The target is the ATP synthase epsilon chain from Acidobacteriota.

Target sequence: MPERIHLEVVTPERKVFEADVERVEVPGLDGELGILPGHTELVSLLKPAGLLTYHIGNDTGEMAISDGFVEVSADRVTVLANKATRPEDIDLPRALRTKEQAEQQMQRALADPDADIGRAAVELERASFEVQIAERSR

Starting minibinder: SPDFMDKLKEWILVINDDEDVDEEELEEVKEEIEDMLEEIDEDPEFESDKAKELVERLLERVEKKLERFQ

The predicted pose of the binder on its target:
């Protein structure tokens, strides 16, 4: 049995990260998906915001993922996302400002019958998650 | 690339619907993926080879599913 599976994390613009890992956990829409070597092939959408975790020996790594999907094929796992950022690389002051802006947009959307409340809620969820992850890593 | 990711999401929903997807729906998704690949090849601003490879693997999944209608 293979002991590792090849993980690639990419955005439409670039490859963000690549490693052979023993396990990866991705934030699937219906809950965490744990992928081990030999996992059945699948493709699945991810949550608007969530944490990808991977394991190599006793070490773990994490990436904050926004708007993506996972594809498991043969001996690889590929995550394509609009944004993929390590928790330690998140700029907390900027994430806090983005969250405040998203909160203001949500308040405007609640008061405007023509506004897309669903989009505002998703953007607030993404911004709130970035702050949460950045604060945890400090 | 909002349009790019939105199209991928739509295709994945069809690909994952094993019980209600028929041959016509799969052929339509196949055509849309092939059109996207041509657009990618014609767009000098599209820089991610890995994103294109993922679209190609989605096409392979659609083609594999279409084999069950032979």
């Amino acid at each position: 049995m293979p002991e590792r599976i090849h993980l690639e994390v990419v955005t439409p613009e670039r490859k963000v990260f690549e490693a052979d890992v023993e396990r990866v956990e991705v934030p699937g829409l219906d809950g965490e998906l744990g992928i081990l070597p030999g996992h059945t092939e699948l493709v699945s959408l991810l949550k608007p915001a969530g944490l990808l975790t991977y394991h190599i020996g006793n070490d773990t790594g994490e990436m904050a993922i926004s708007d993506g999907f996972v594809e498991v094929s043969a001996d690889r796992v590929t995550v394509l996302a609009n944004k993929a950022t390590r928790p330690e690389d998140i700029d907390l002051p900027r994430a806090l400002r983005t969250k405040e802006q998203a909160e203001q947009q949500m308040q405007r959307a609640l008061a405007d019958p023509d506004a897309d409340i669903g989009r505002a809620a998703v953007e607030l969820e993404r911004a709130s998650f970035e702050v949460q992850i950045a604060e945890r890593s400090r | 690339s909002p349009d790019f990711m939105d199209k991928l999401k739509e295709w994945i929903l069809v690909i994952n619907d094993d019980e209600d997807v028929d041959e016509e729906e799969l052929e339509e998704v196949k055509e849309e993926i092939e059109d996207m690949l041509e657009e990618i090849d014609e767009d000098p601003e599209f820089e991610s080879d890995k994103a294109k490879e993922l679209v190609e693997r989605l096409l392979e999944r659609v083609e594999k599913k279409l084999e069950r209608f032979q």

All structures and outcomes described here are model predictions rather than experimental measurements.

What does I15L/A51V do to the starting design, our first reference? Predicted affinity is higher, and this mutant becomes the reference. In the binder's third helix, A51 only grazes target T11, P12 and L80, whereas valine packs against P12. In its first helix, position 15 gives up a faint contact with target V43. Binder M5 also reaches P12, while S48 loses its contacts with that target loop. Better nonpolar cover of the proline may explain the gain, though neither mutation is tested alone here.

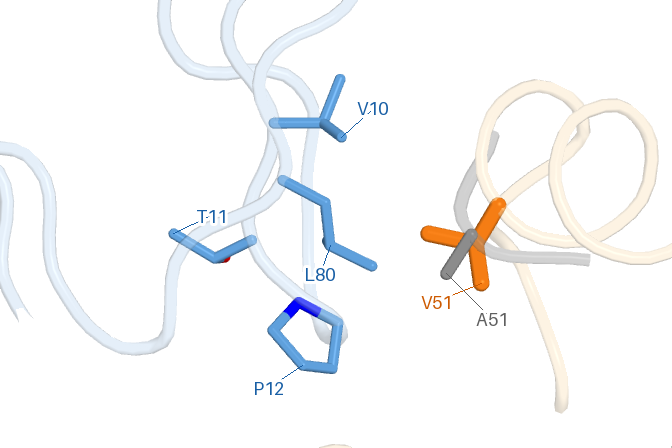
A51V is shown near target V10, T11, P12 and L80, with the old side chain gray, the new one orange and target residues blue. Here and below, any dashes link polar atoms that lie close in one sampled model; the text goes by what most predictions agree on, which may be fewer bonds.

How does R57A fare? Computed binding goes down. Alanine still touches target E71 and removes a positive charge from beside target R76, but it cannot form the arginine's salt bridge with E71. That attraction seems to outweigh the repulsion, and R57 stays.

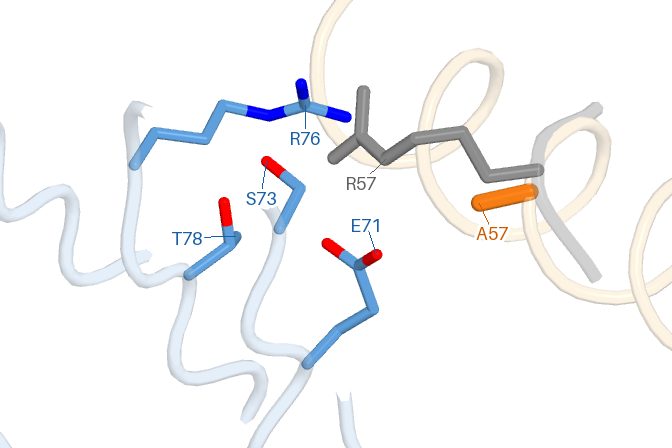
R57A is shown with target E71, S73, R76 and T78.

What happens with F4Q/R57K? The mutant is far inferior by the score. In the reference, binder F4 rests on target P12 and R57 pairs with target E71. Glutamine removes the aromatic ring, while lysine keeps the charge but changes its reach and hydrogen bonding. The mutant cannot be placed reliably on the target, so contacts cannot show which change is responsible.

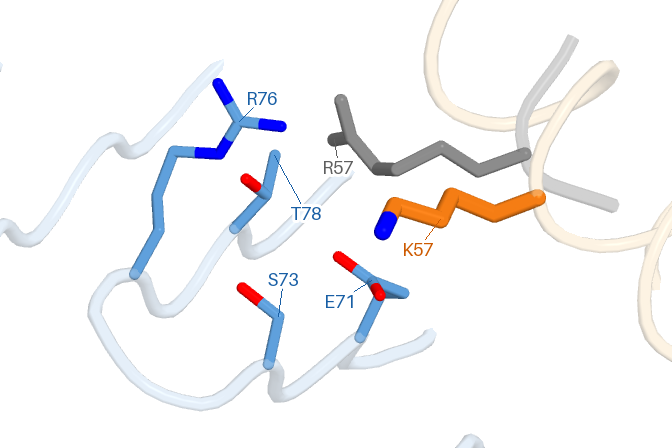
R57K appears beside target E71, S73, R76 and T78.

What is the effect of L54R? Predicted affinity is much lower, and no dependable binding arrangement emerges. Binder L54 lies against F69, E71, T78 and L80 on the target's strands. Despite the nearby glutamate, this largely nonpolar patch probably cannot accommodate a long, charged side chain.

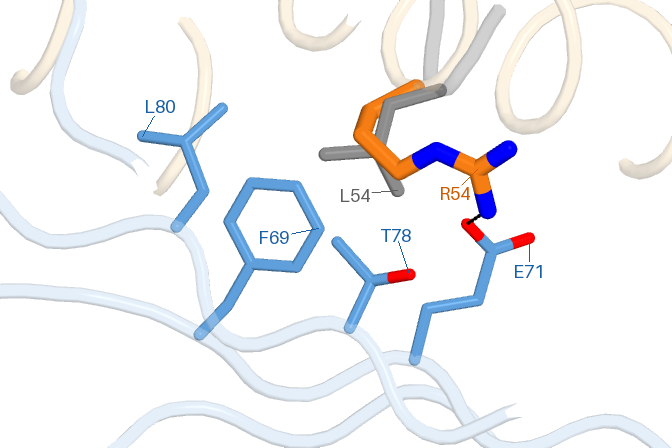
L54R is drawn with target F69, E71, T78 and L80.

Does E45Q, in a binder loop, make a difference? The modelled interface improves, and Q45 joins the reference. The glutamate has no lasting target contact, while glutamine brushes target P12 and E13. Nearby, binder E47 gains a backbone-to-backbone hydrogen bond with P12 and packs against E13. Binder F4 also reaches target L80, though K9 stops packing against target D67. Removing a negative charge plausibly lets the loop settle nearer the acidic E13.

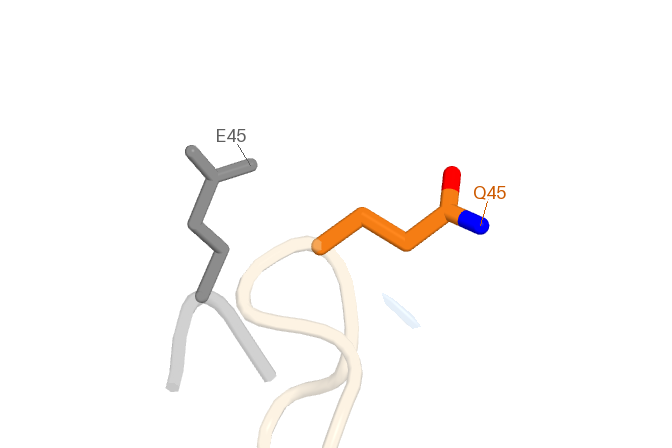
E45Q is shown with the old binder laid onto the new pose and no target residue close enough to draw.

Where does F46D/L58R lead? It is expected to reduce affinity and is not kept. Binder R58 trades the leucine's contact with target V43 for a salt bridge with target E71. Meanwhile, aspartate loses the packing of F46 on target P12, which also loses binder F4 and the hydrogen bond from E47. The new ion pair apparently cannot make up for these combined losses.

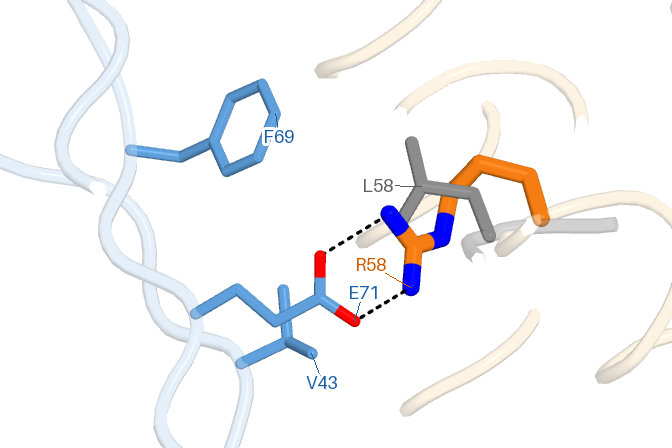
L58R is shown near target V43, F69 and E71.

How does M5A/E47R compare with the reference? Computed binding goes down sharply, leaving no trustworthy pose. Binder M5 ordinarily spans target L80, A81 and N82, a reach that alanine lacks. Binder E47 bonds to the backbone of target P12 and lies against E13 and R14, where an arginine might be repelled by R14. Either mutation could be responsible.

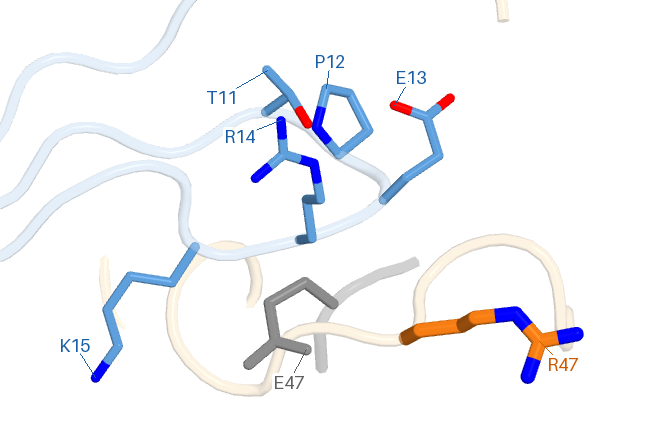
E47R appears with target T11, P12, E13, R14 and K15.

What comes of R61Y? The modelled interface deteriorates. Binder R61, in the third helix, touches target V43, forms a salt bridge with E71 and donates a hydrogen bond to the backbone of V72. Tyrosine offers only a hydrogen bond to E71. Although binder R57 picks up a salt bridge with target E41, the missing charge at 61 is a likely cost.

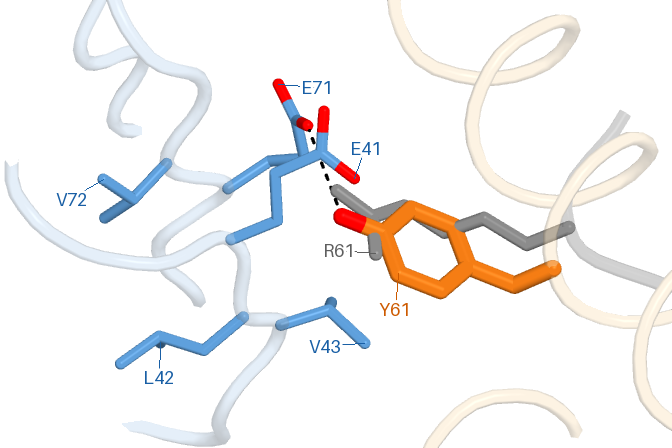
R61Y is drawn with target E41, L42, V43, E71 and V72.

What if L15I restores the starting residue? Predicted affinity is about the same, and the reference keeps L15. Isoleucine grazes target V43, where leucine has no persistent contact, while binder K50 loses a salt bridge with target E18 and L58 leaves V43. The tie suggests that A51V supplies most of the first mutant's gain.

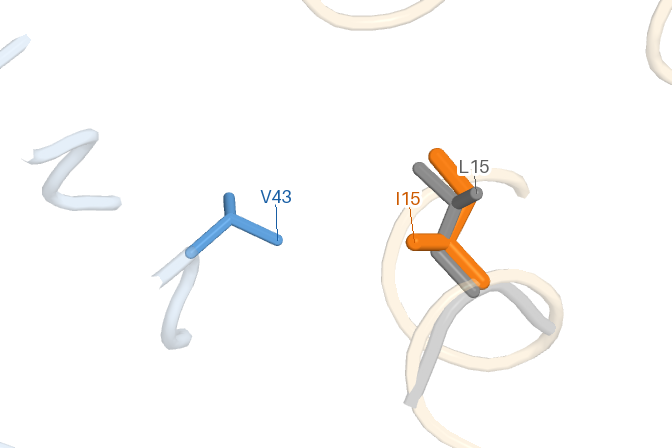
L15I is shown beside target V43.

How does the first helix respond to K9P/N16L? This mutant is inferior by the score. Proline preserves the contact with target L45 but tends to distort helices. Leucine cannot reproduce the hydrogen bond from the side chain of binder N16 to the backbone of target V43, and binder R61 also loses its bond to target V72. Helix strain and lost hydrogen bonds could both contribute.

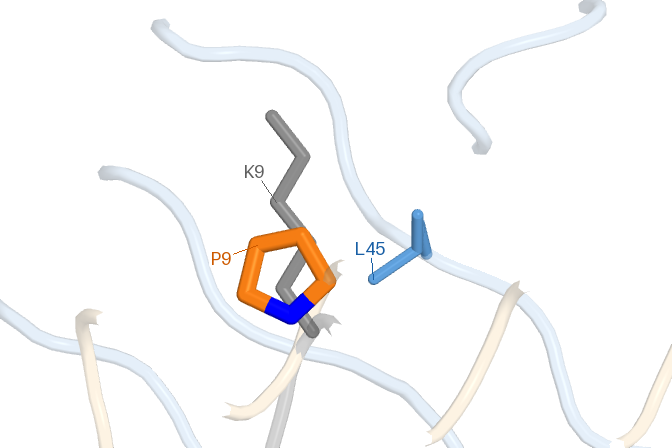
K9P appears next to target L45.

What does L8A do? Computed binding goes up, so A8 enters the reference. Like leucine, alanine packs against target F69. Binder L58 now shifts from target V43 onto that same ring, and R61 adds packing against target E71. A smaller side chain may give the first and third helices room to settle around the ring.

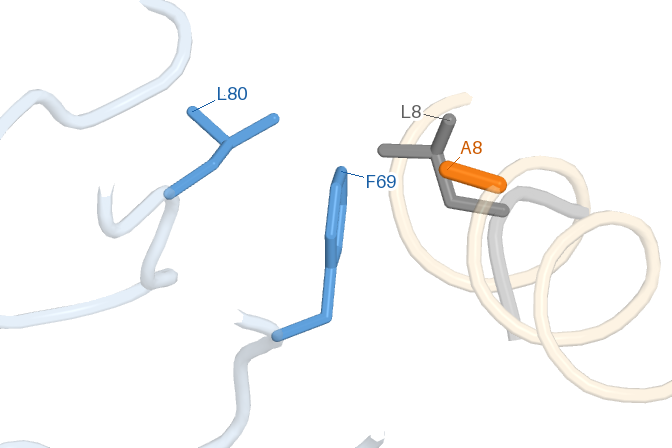
L8A is shown with target F69 and L80.

Which way does M5F move the prediction? It is expected to reduce affinity, and M5 stays. Phenylalanine retains the contacts with target P12, L80, A81 and N82 but touches G68 in place of F69. Binder V51 gains target L80, while E47 loses target E13. Flexible methionine probably follows this surface more closely than a rigid ring can.

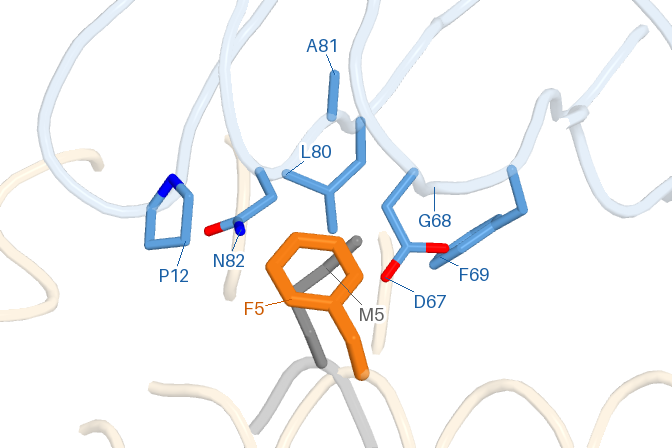
M5F is drawn among target P12, G68, F69, L80, A81 and N82.

And F69L, at the binder's own position 69? Computed binding is essentially unchanged, and the mutation is not carried forward. Neither side chain, near the end of the third helix, keeps contact with the target. Binder R61 loses its packing on target V43 at no evident cost.

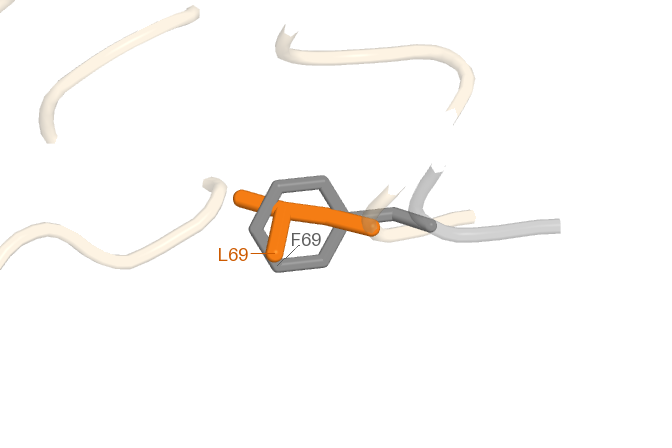
Binder F69L is shown with no target residue near enough to draw.

How does R61Y behave now that the reference contains A8? Predicted affinity is far lower. Tyrosine packs against target L42 and V43 and hydrogen-bonds to the backbones of L42 and V72, but the salt bridge with E71 is gone. Across the interface, binder F4, F46 and E47 all lose their hold on target P12. Accommodating the ring may shift the whole binder, so attractive local contacts can mislead.

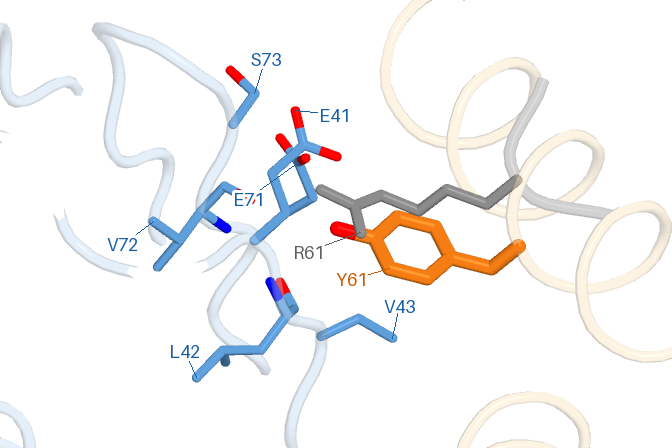
R61Y appears with target E41, L42, V43, E71, V72 and S73.

What about R61V? The modelled interface deteriorates greatly. Valine only skims target V43, and its short, nonpolar side chain can replace neither the salt bridge with target E71 nor the hydrogen bond to V72. Binder F4, F46 and E47 again let go of target P12, suggesting that position 61 helps orient the entire binder.

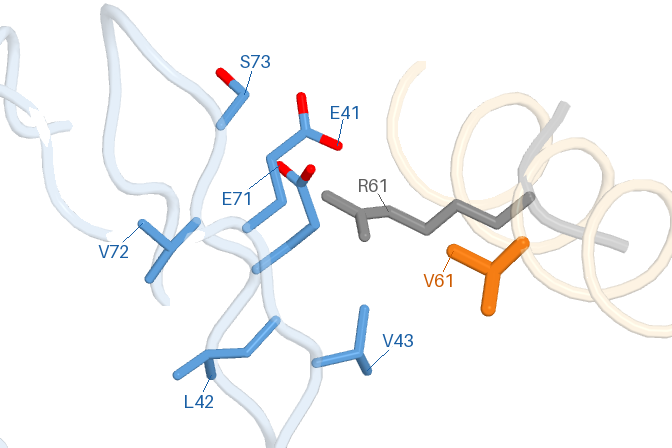
R61V is shown near target E41, L42, V43, E71, V72 and S73.

What results from combining mutations as M5F/L15I? The mutant is inferior by the score. Binder F5 again exchanges target F69 for G68. In the current reference, binder L15 packs against target V43, which isoleucine hardly reaches. Binder F4 also loses target P12, and I12 loses target S44. Since M5F is unfavorable alone, it may be enough to explain the decline.

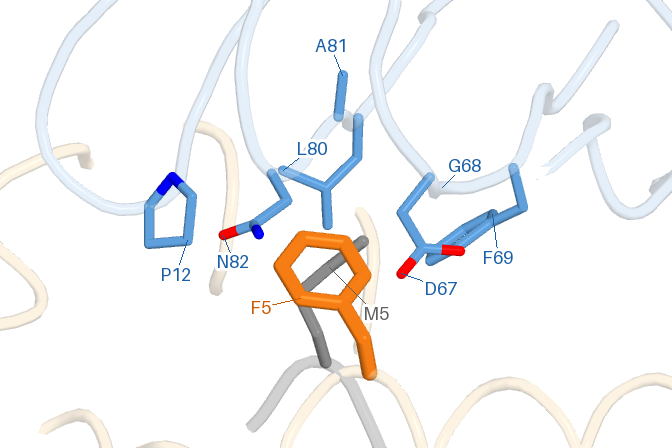
M5F appears with target P12, G68, F69, L80, A81 and N82.

How does R61K perform? Predicted affinity stays about level, and the reference retains arginine. Lysine gives up the packing and the hydrogen bond to target V72 but forms salt bridges with both target E41 and E71. Set against tyrosine and valine, this points to a positive charge on a long side chain as the main requirement.

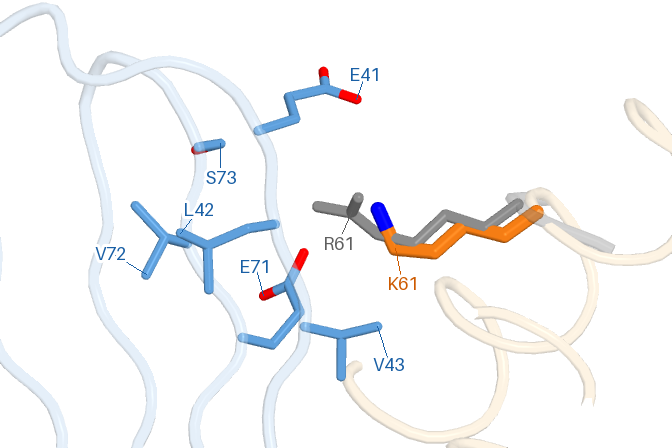
R61K is drawn beside target E41, L42, V43, E71, V72 and S73.

What follows from M5V/R61E? Computed binding goes down steeply. Valine keeps target P12 and N82 but no longer reaches F69, L80 or A81. Binder E61 has no stable target contact and is presumably repelled by target E71, while binder L54 loses target F69. Both mutations remove contacts, and their shares of the decline cannot be separated.

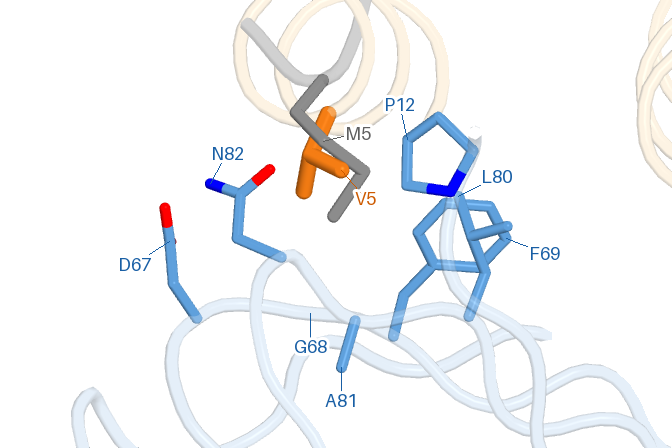
M5V is shown among target P12, F69, L80, A81 and N82.

The best design overall carries L8A/I15L/E45Q/A51V. Its predicted affinity is far higher than that of the starting design, and its interface is modelled with confidence.

Final sequence: SPDFMDKAKEWILVLNDDEDVDEEELEEVKEEIEDMLEEIDEDPQFESDKVKELVERLLERVEKKLERFQ

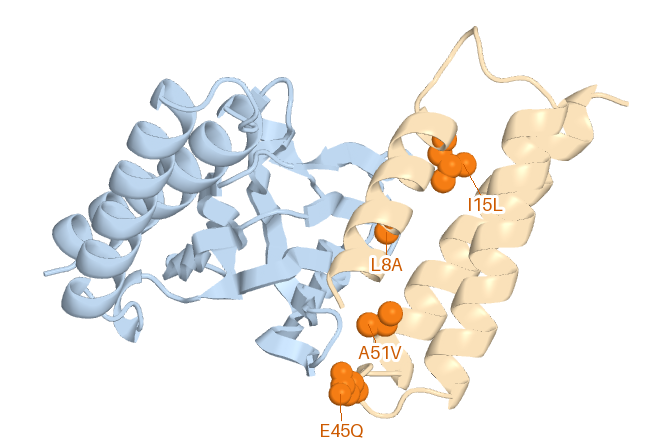
The whole final complex is shown with the target pale blue, the binder pale orange and side chains that differ from the start as orange spheres.

Against this target, the predictions favor nonpolar cover over V43, L45, F69 and L80 on its strands. The binder supplies this with a flexible methionine at 5, a small alanine at 8 and leucine at 54, supported by I12, L13 and L58. Target P12 is best enclosed by nonpolar binder residues F4, M5, F46 and V51, with a neutral residue at 45 and a backbone hydrogen bond from 47.

Around this core, the predictions favor positive charge facing target E71, with arginine at binder position 57 and arginine or lysine at 61. The best design also keeps the hydrogen bond from N16 to the backbone of target V43, along with salt bridges from K9 to target D67 and from K50 to target E8 and E18. The conservative swaps at binder positions 15 and 69 matter little. The predictions argue against arginine at 54, phenylalanine at 5 and removing the positive charge at 57 or 61. Less certainly, because the evidence comes from paired mutations, they also disfavor shortening M5, putting proline in the first helix, and placing polar or charged side chains at 4, 46 or 58.